# Binder substitutions against the UPF0102 protein H8K20_05310

The target is H8K20_05310, a UPF0102 protein from Oscillospiraceae, and the sequence used may be a single domain of it. The site spans a helical face of hydrophobic and charged residues and an adjoining strand. All structures and binding outcomes here are computer predictions, not measurements.

Target sequence: MKPMSGILGEVYAARFLRDRGYSLRAANFGCRFGELDIVASPSEQDDLLAVVEVKARLEGSMLRPIEAVTAQKVERIKLATRVYLQAAGLKDVQLRFDVIEVWLNEQFEVTRVEHLPNAYT

Starting 88-residue minibinder: MEIKELVEEINKKIEEIVRRVAKEKGLENAEEIIEEFKKNIREAEEAYLKGKKYENPAYLAYGLYAPGAPKEIVKELYEFIKKVNKGQ

Structure prediction before any mutation:
Amino acid sequence: MKPMSGILGEVYAARFLRDRGYSLRAANFGCRFGELDIVASPSEQDDLLAVVEVKARLEGSMLRPIEAVTAQKVERIKLATRVYLQAAGLKDVQLRFDVIEVWLNEQFEVTRVEHLPNAYT
Amino acid sequence: MEIKELVEEINKKIEEIVRRVAKEKGLENAEEIIEEFKKNIREAEEAYLKGKKYENPAYLAYGLYAPGAPKEIVKELYEFIKKVNKGQ
């Protein structure tokens, strides 16, 4: 079961990317190593894959918005990305690992979306 | 299942869930909410049909963009779409 904030975060992150011309290639791609939230390519850059991690934040939380993706999570994302590329038959693509932060108020309304391209390597 | 059949099932579910929740909550804008969901699902379908090789229809859940809708509707529809995709 995914919490409401996570569901809304994914919906709004995907909408944010589509509004900016991204072609969405996959959502919630899972394998034994992990899960990729969104895989997308920028407009007219089919040879660039953005692997996007979505982070939903509730306003009023004491958590800081800049928690780095841990080294363990990075490793899992990279392994899952390799599985995705093989399943999709994709070769010679450039990978970009992004974060999108989606901020929600107490009524679960989205108040801010921040896209951090190249957030980690 | 074909993407058009999946979209038809999603649209039917949109009508069922939105009308039920609107009746329960006394909302008068059910038809506006339904049309917004259907518009955004249609846009997601069009993107899917124009998309690159190996795009999965699970991203149709991202067409569940209806800011004026009770958020419980989005959650219920999201879970429906994920369930139908797993049955593929």

Initially, binder helix 2 faces target Arg15 and Arg18, and the following loop reaches target Arg25, Tyr84 and Ala88. Helix 3 lies near target Val11 and Ala27, and helix 4 covers target Met4, Ile7 and Leu8. Every substitution is in the binder and is made on the best design so far.

## Glu43His and Ala61Asp

The binder with Glu43His and Ala61Asp is predicted to underperform the starting design. Glu43 in helix 2 forms salt bridges with target Arg15 and Arg18, whereas the largely neutral histidine only grazes Arg18. Asp61 in helix 3 puts a charge beside hydrophobic target Val11. Either could be costly.

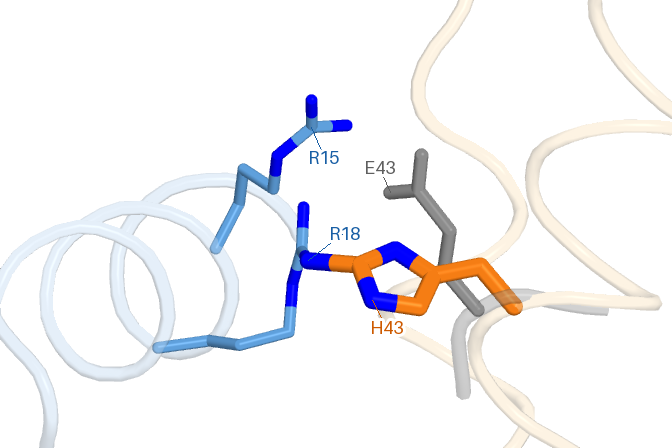
Glu43His beside target Arg15 and Arg18, with the old side chain gray, the new one orange and target residues blue. In every panel, a dashed line is a polar contact in that particular model; some don't hold up in repeat predictions, and the text doesn't count them.

## Asn40Arg and Glu55Lys

Against the target, the Asn40Arg and Glu55Lys variant is modelled to perform far worse than the starting design, with no reliable bound arrangement. Originally, Asn40 hydrogen-bonds to target Arg15 and Glu55 rests against target Arg25. Both replacements put positive charge near an arginine, but their effects cannot be separated here.

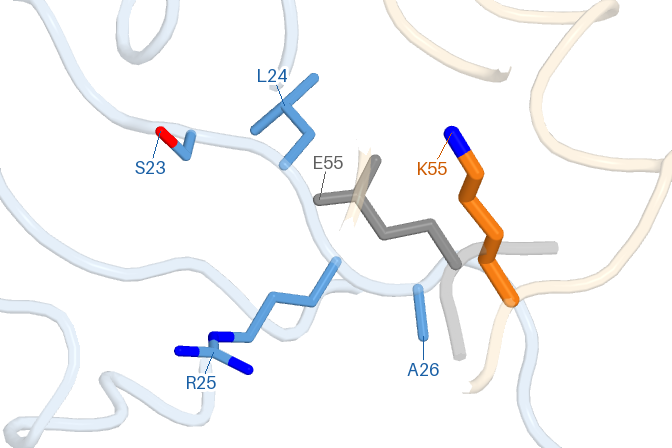
Glu55Lys near target Leu24, Arg25 and Ala26.

## Tyr65Met and Lys71Arg

Tyr65Met with Lys71Arg likely disfavors complex formation strongly. Tyr65, in a loop, lies against target Tyr12 and Arg15, while Lys71 in helix 4 meets target Met4, Leu8 and Phe108. The variant cannot be placed with confidence, so its contacts offer no explanation.

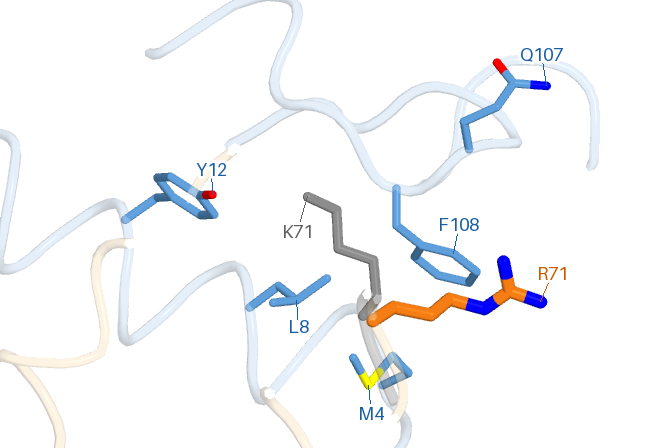
Lys71Arg near target Met4, Leu8 and Phe108.

## Tyr54Trp and Glu55Gln

The affinity of the Tyr54Trp and Glu55Gln variant is estimated to be lower than that of the starting design. The larger ring leaves target Tyr84 and Ala88 for Arg25 and Leu90, and Gln55 makes only glancing contacts. Binder Glu43 loses its salt bridge to target Arg15, and Asn56 its hydrogen bond to the target Ala27 backbone, suggesting a shift beyond the substituted positions.

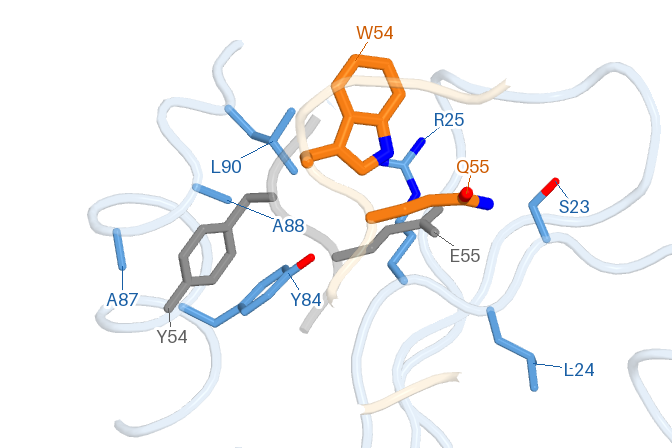
Tyr54Trp and Glu55Gln near target Arg25, Tyr84, Ala88 and Leu90.

## Tyr54Phe and Tyr59Gly

The binder with Tyr54Phe and Tyr59Gly is expected to bind less well than the starting design. Phe54 also leaves target Tyr84 and Ala88, settling on Leu24. Glycine removes the light contact of Tyr59 with target Leu24 and Ala27 and may loosen helix 3. The salt bridge from binder Glu43 to target Arg15 again disappears.

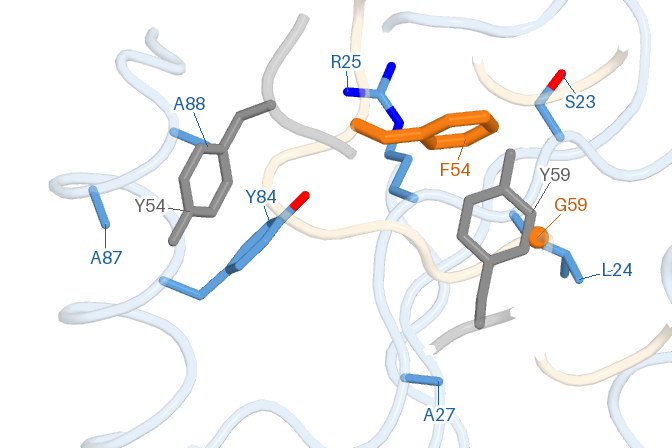
Tyr54Phe and Tyr59Gly near target Leu24, Ala27, Tyr84 and Ala88.

## Lys71Phe and Gln88Arg

The Lys71Phe and Gln88Arg variant performs far worse than the starting design in prediction, yielding no dependable complex. Phenylalanine might seem suited to target Met4, Leu8 and Phe108, and the terminal Gln88 has no steady target contact to lose. The contacts leave this result unexplained.

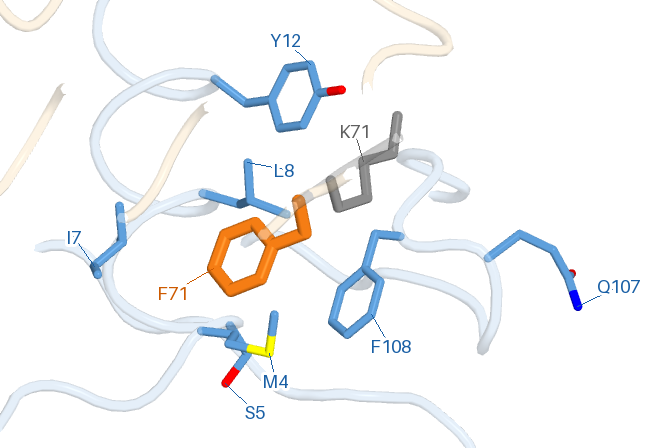
Lys71Phe near target Met4, Leu8 and Phe108.

## Ala44Met and Leu64Asp

Ala44Met with Leu64Asp likely hinders complex formation severely, and no convincing binding mode emerges. Ala44 in helix 2 only brushes target Arg18, as Leu64 in helix 3 does target Val11. Aspartate beside that valine may be costly to shield from water, though the bulkier methionine could also interfere.

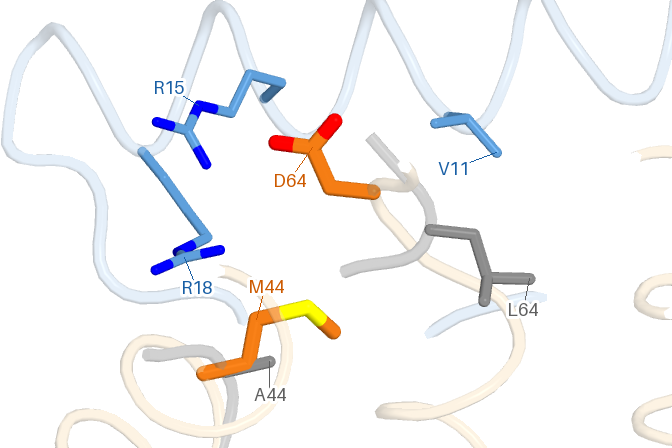
Leu64Asp and Ala44Met, laid onto the earlier design's pose, near target Val11, Arg15 and Arg18.

## Ala61Ile and Tyr65Ala

Estimated affinity with Ala61Ile and Tyr65Ala is higher than that of the starting design. Where Ala61 hardly reaches target Val11, isoleucine packs against Glu10, Val11 and Ala27, and the small Ala65 retains contact with target Tyr12 and Arg15. Binder Tyr62 moves from target Glu10 and Val11 toward Arg15, while Ala58 and Tyr59 settle onto the target strand. Helix 3 seems to seat better, despite the loss of the Asn40 hydrogen bond. Both substitutions are carried forward.

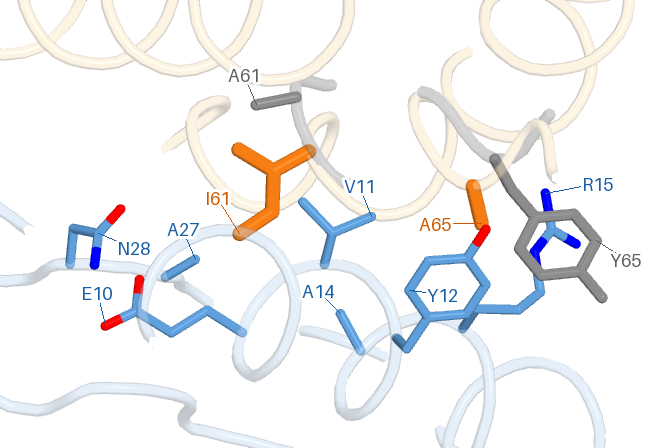
Tyr65Ala and Ala61Ile near target Glu10, Val11, Tyr12, Arg15 and Ala27.

## Tyr78Trp and Lys82Arg

The binder with Tyr78Trp and Lys82Arg is predicted to underperform the best design so far. In helix 4, Tyr78 hydrogen-bonds to target Glu10 and Asn28. Tryptophan keeps the Glu10 bond but loses the other, along with packing on Glu10. Arg82 preserves the lysine's salt bridge to target Glu35, making the ring change the likelier cause.

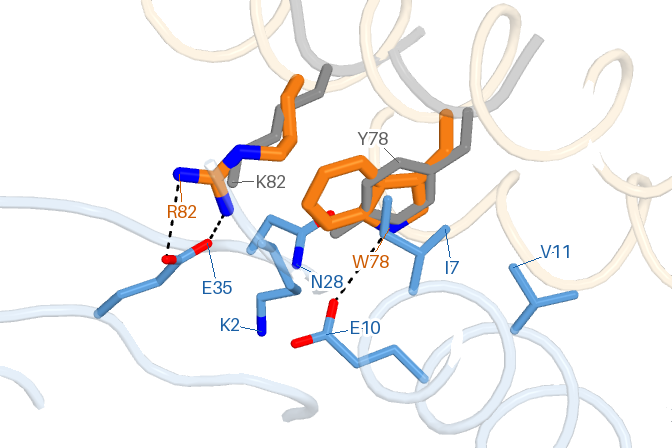
Tyr78Trp and Lys82Arg near target Glu10, Asn28 and Glu35.

## Glu55Lys and Ala66Asn

The Glu55Lys and Ala66Asn variant is modelled to perform better than the best design so far. Glu55 has no steady contact by this stage, and lysine just reaches target Arg25. Asn66, like alanine, only skims target Tyr12. These loop contacts do not explain the gain, but Lys55 is evidently tolerated in this setting, unlike in the earlier pairing with Asn40Arg. Both substitutions are kept.

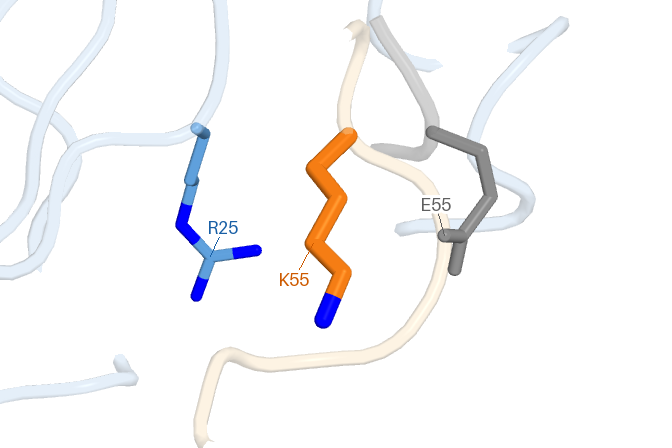
Glu55Lys beside target Arg25.

## Asn66Leu and Lys71Pro

Asn66Leu with Lys71Pro likely leaves complex formation about unchanged. Leu66 gains a backbone hydrogen bond to target Tyr12, while Pro71 keeps target Met4 and Phe108 but loses Leu8. Gains and losses may cancel, and neither substitution is retained.

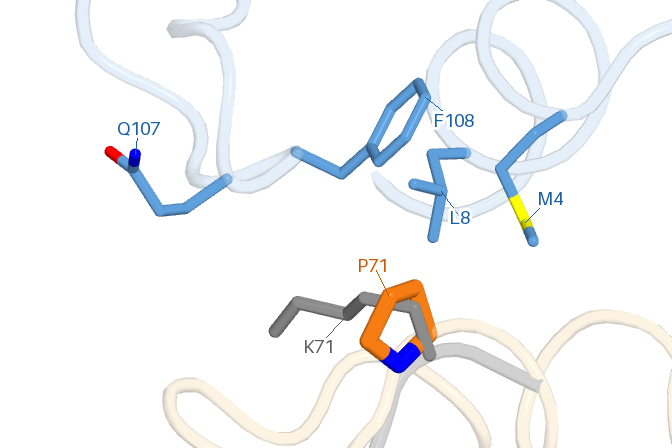
Lys71Pro near target Met4, Leu8 and Phe108.

## Lys52His and Tyr78Arg

With Lys52His and Tyr78Arg, estimated affinity falls far below that of the best design so far, and the binder has no trustworthy placement. Lys52 is by now only marginally in contact with target Arg25 and Asp46. Arg78 is the stronger suspect, since it removes the ring covering target Ile7 and brings positive charge near target Lys2.

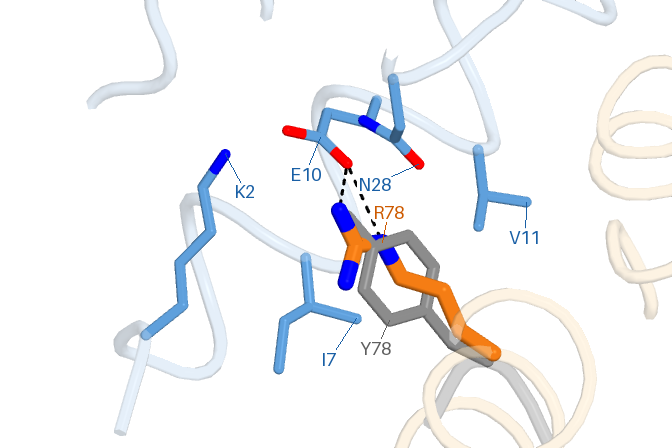
Tyr78Arg near target Lys2, Ile7, Glu10 and Asn28.

## Tyr59Phe and Glu79Asp

The binder with Tyr59Phe and Glu79Asp is expected to fall short of the best design so far. Phe59 packs against target Leu24 and Ala26 as tyrosine does, and either acid at position 79 in helix 4 scarcely meets target Ile7. The contacts do not account for the decline, although aspartate generally suits helices less than glutamate does.

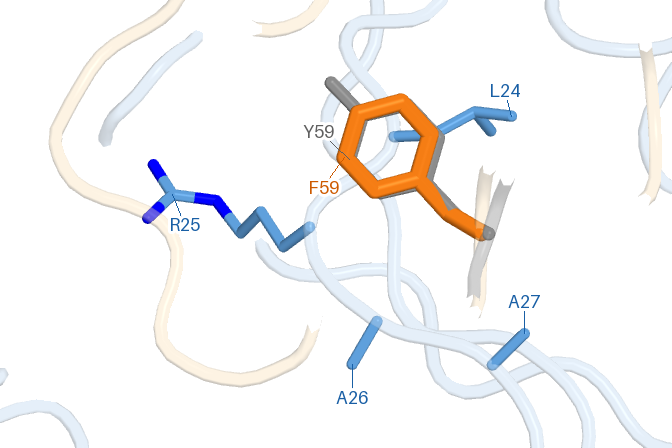
Tyr59Phe beside target Leu24 and Ala26.

## Ala47Gln and Lys55His

The Ala47Gln and Lys55His variant performs on par with the best design so far in prediction. Gln47 in helix 2 turns a faint contact with target Arg18 into a hydrogen bond, and His55 bonds to the target Leu24 backbone and lies against Arg25. Such bonds may merely replace bonds to water. Neither substitution is kept.

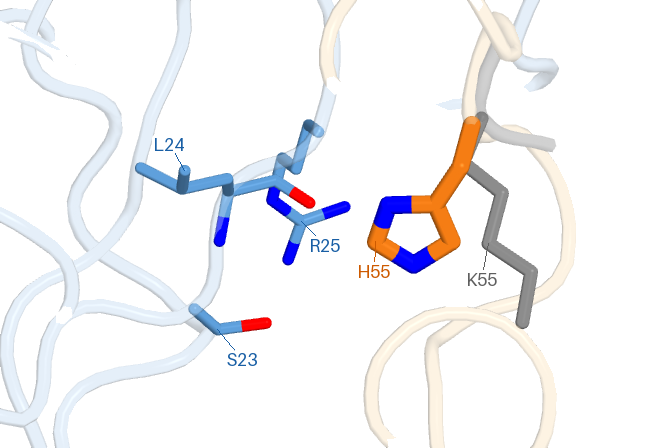
Lys55His near target Ser23, Leu24 and Arg25.

## Pro57Asn and Ile61Thr

Pro57Asn with Ile61Thr likely disfavors complex formation. Position 57 in helix 3 has no steady target contact with either residue. The smaller, more polar Thr61 gives up isoleucine's packing against target Glu10 and Val11, which supports a need for hydrophobic bulk here, although losing proline could also matter.

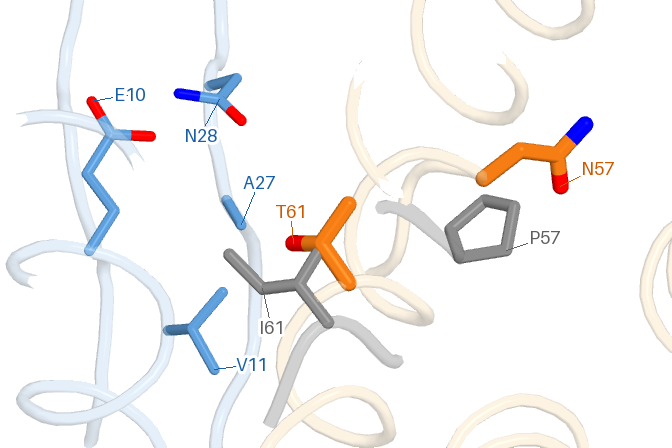
Ile61Thr and Pro57Asn near target Glu10, Val11 and Ala27.

## Tyr54Asn and Tyr78Thr

The affinity of the Tyr54Asn and Tyr78Thr variant is estimated to be far lower than that of the best design so far. Asn54 keeps target Ala88 but loses Tyr84. Thr78 touches target Ile7 and Val11 but forms neither hydrogen bond to Glu10 and Asn28. New helix 4 contacts, including a salt bridge from Lys82 to target Glu10, apparently cannot replace the two rings.

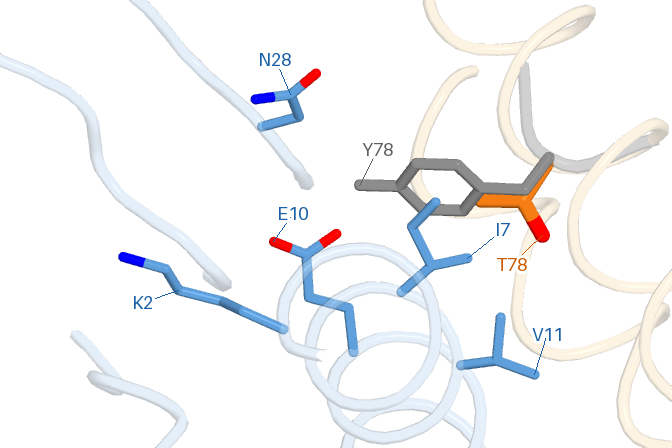
Tyr78Thr near target Ile7, Glu10, Val11 and Asn28.

## Pro67Thr and Tyr78Pro

The binder with Pro67Thr and Tyr78Pro is predicted to underperform the best design so far by a wide margin, with no credible docked structure. Loop residue Pro67 makes little contact with target Tyr12. Proline at position 78 removes the tyrosine's ring and hydroxyl and probably distorts helix 4.

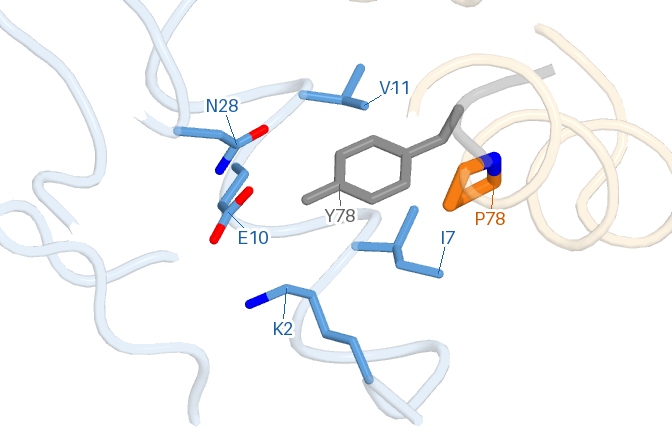
Tyr78Pro, laid onto the earlier design's pose, near target Ile7, Glu10 and Asn28.

## Tyr62Asp and Lys71Phe

The Tyr62Asp and Lys71Phe variant is modelled to perform worse than the best design so far. Asp62 retains the tyrosine's neighbors, target Ala14, Arg15, Arg18 and Leu24, and turns its hydrogen bond with Arg18 into a salt bridge. Phe71 trades target Phe108 for Ile7. However, binder Ile61, Val74 and Lys75 lose target Val11, Leu8 and Met4, respectively, and this lost packing may outweigh the new charge pair.

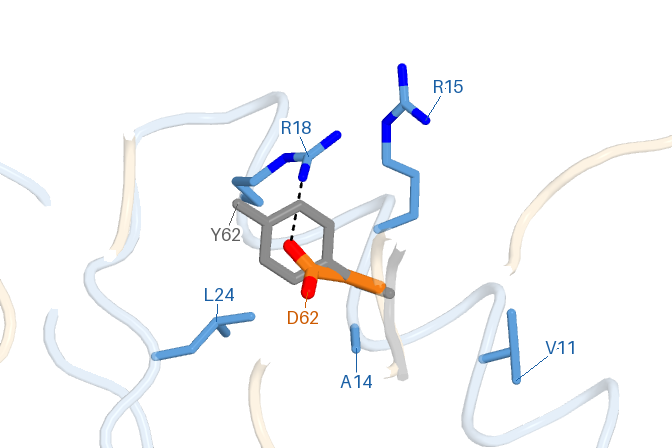
Tyr62Asp near target Ala14, Arg15, Arg18 and Leu24.

## The resulting design and its interface

The best design overall carries Glu55Lys, Ala61Ile, Tyr65Ala and Ala66Asn. It is predicted to bind far better than the starting design, with a confidently modelled interface.

Final sequence: MEIKELVEEINKKIEEIVRRVAKEKGLENAEEIIEEFKKNIREAEEAYLKGKKYKNPAYLIYGLANPGAPKEIVKELYEFIKKVNKGQ

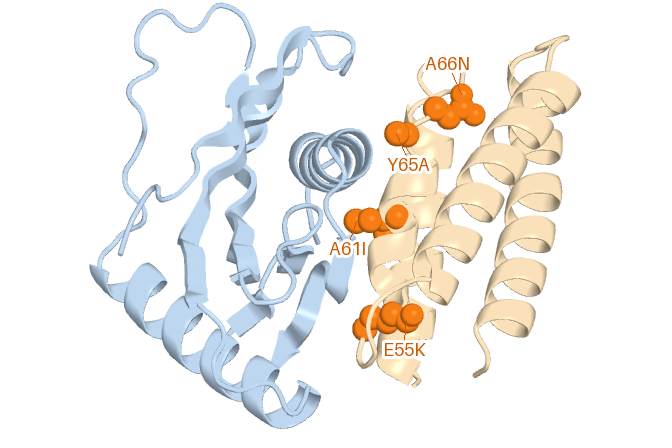
The final complex, with the target pale blue, the binder pale orange and side chains that differ from the start as orange spheres.

Because substitutions come in pairs, preferences at single positions are inferences. The predictions favor hydrophobic side chains at binder positions 61 and 64 against target Val11, with a small residue at 65. They favor tyrosine at 78, where the ring covers target Ile7 and the hydroxyl can bond to Glu10 and Asn28, and at 54, against target Tyr84 and Ala88. Every variant replacing either tyrosine fares worse.

The favored interface also keeps Tyr59 and Tyr62 around target Leu24, an acid at 43 for target Arg15, and Asn56 bonded to the target strand's backbone. Lys71, Val74 and Lys75 supply aliphatic cover for the patch around target Met4 and Leu8, while positions 55 and 66 appear more permissive. The predictions argue against acids beside target Val11, glycine at 59, proline at 78, and exchanging hydrophobic packing for extra polar contacts.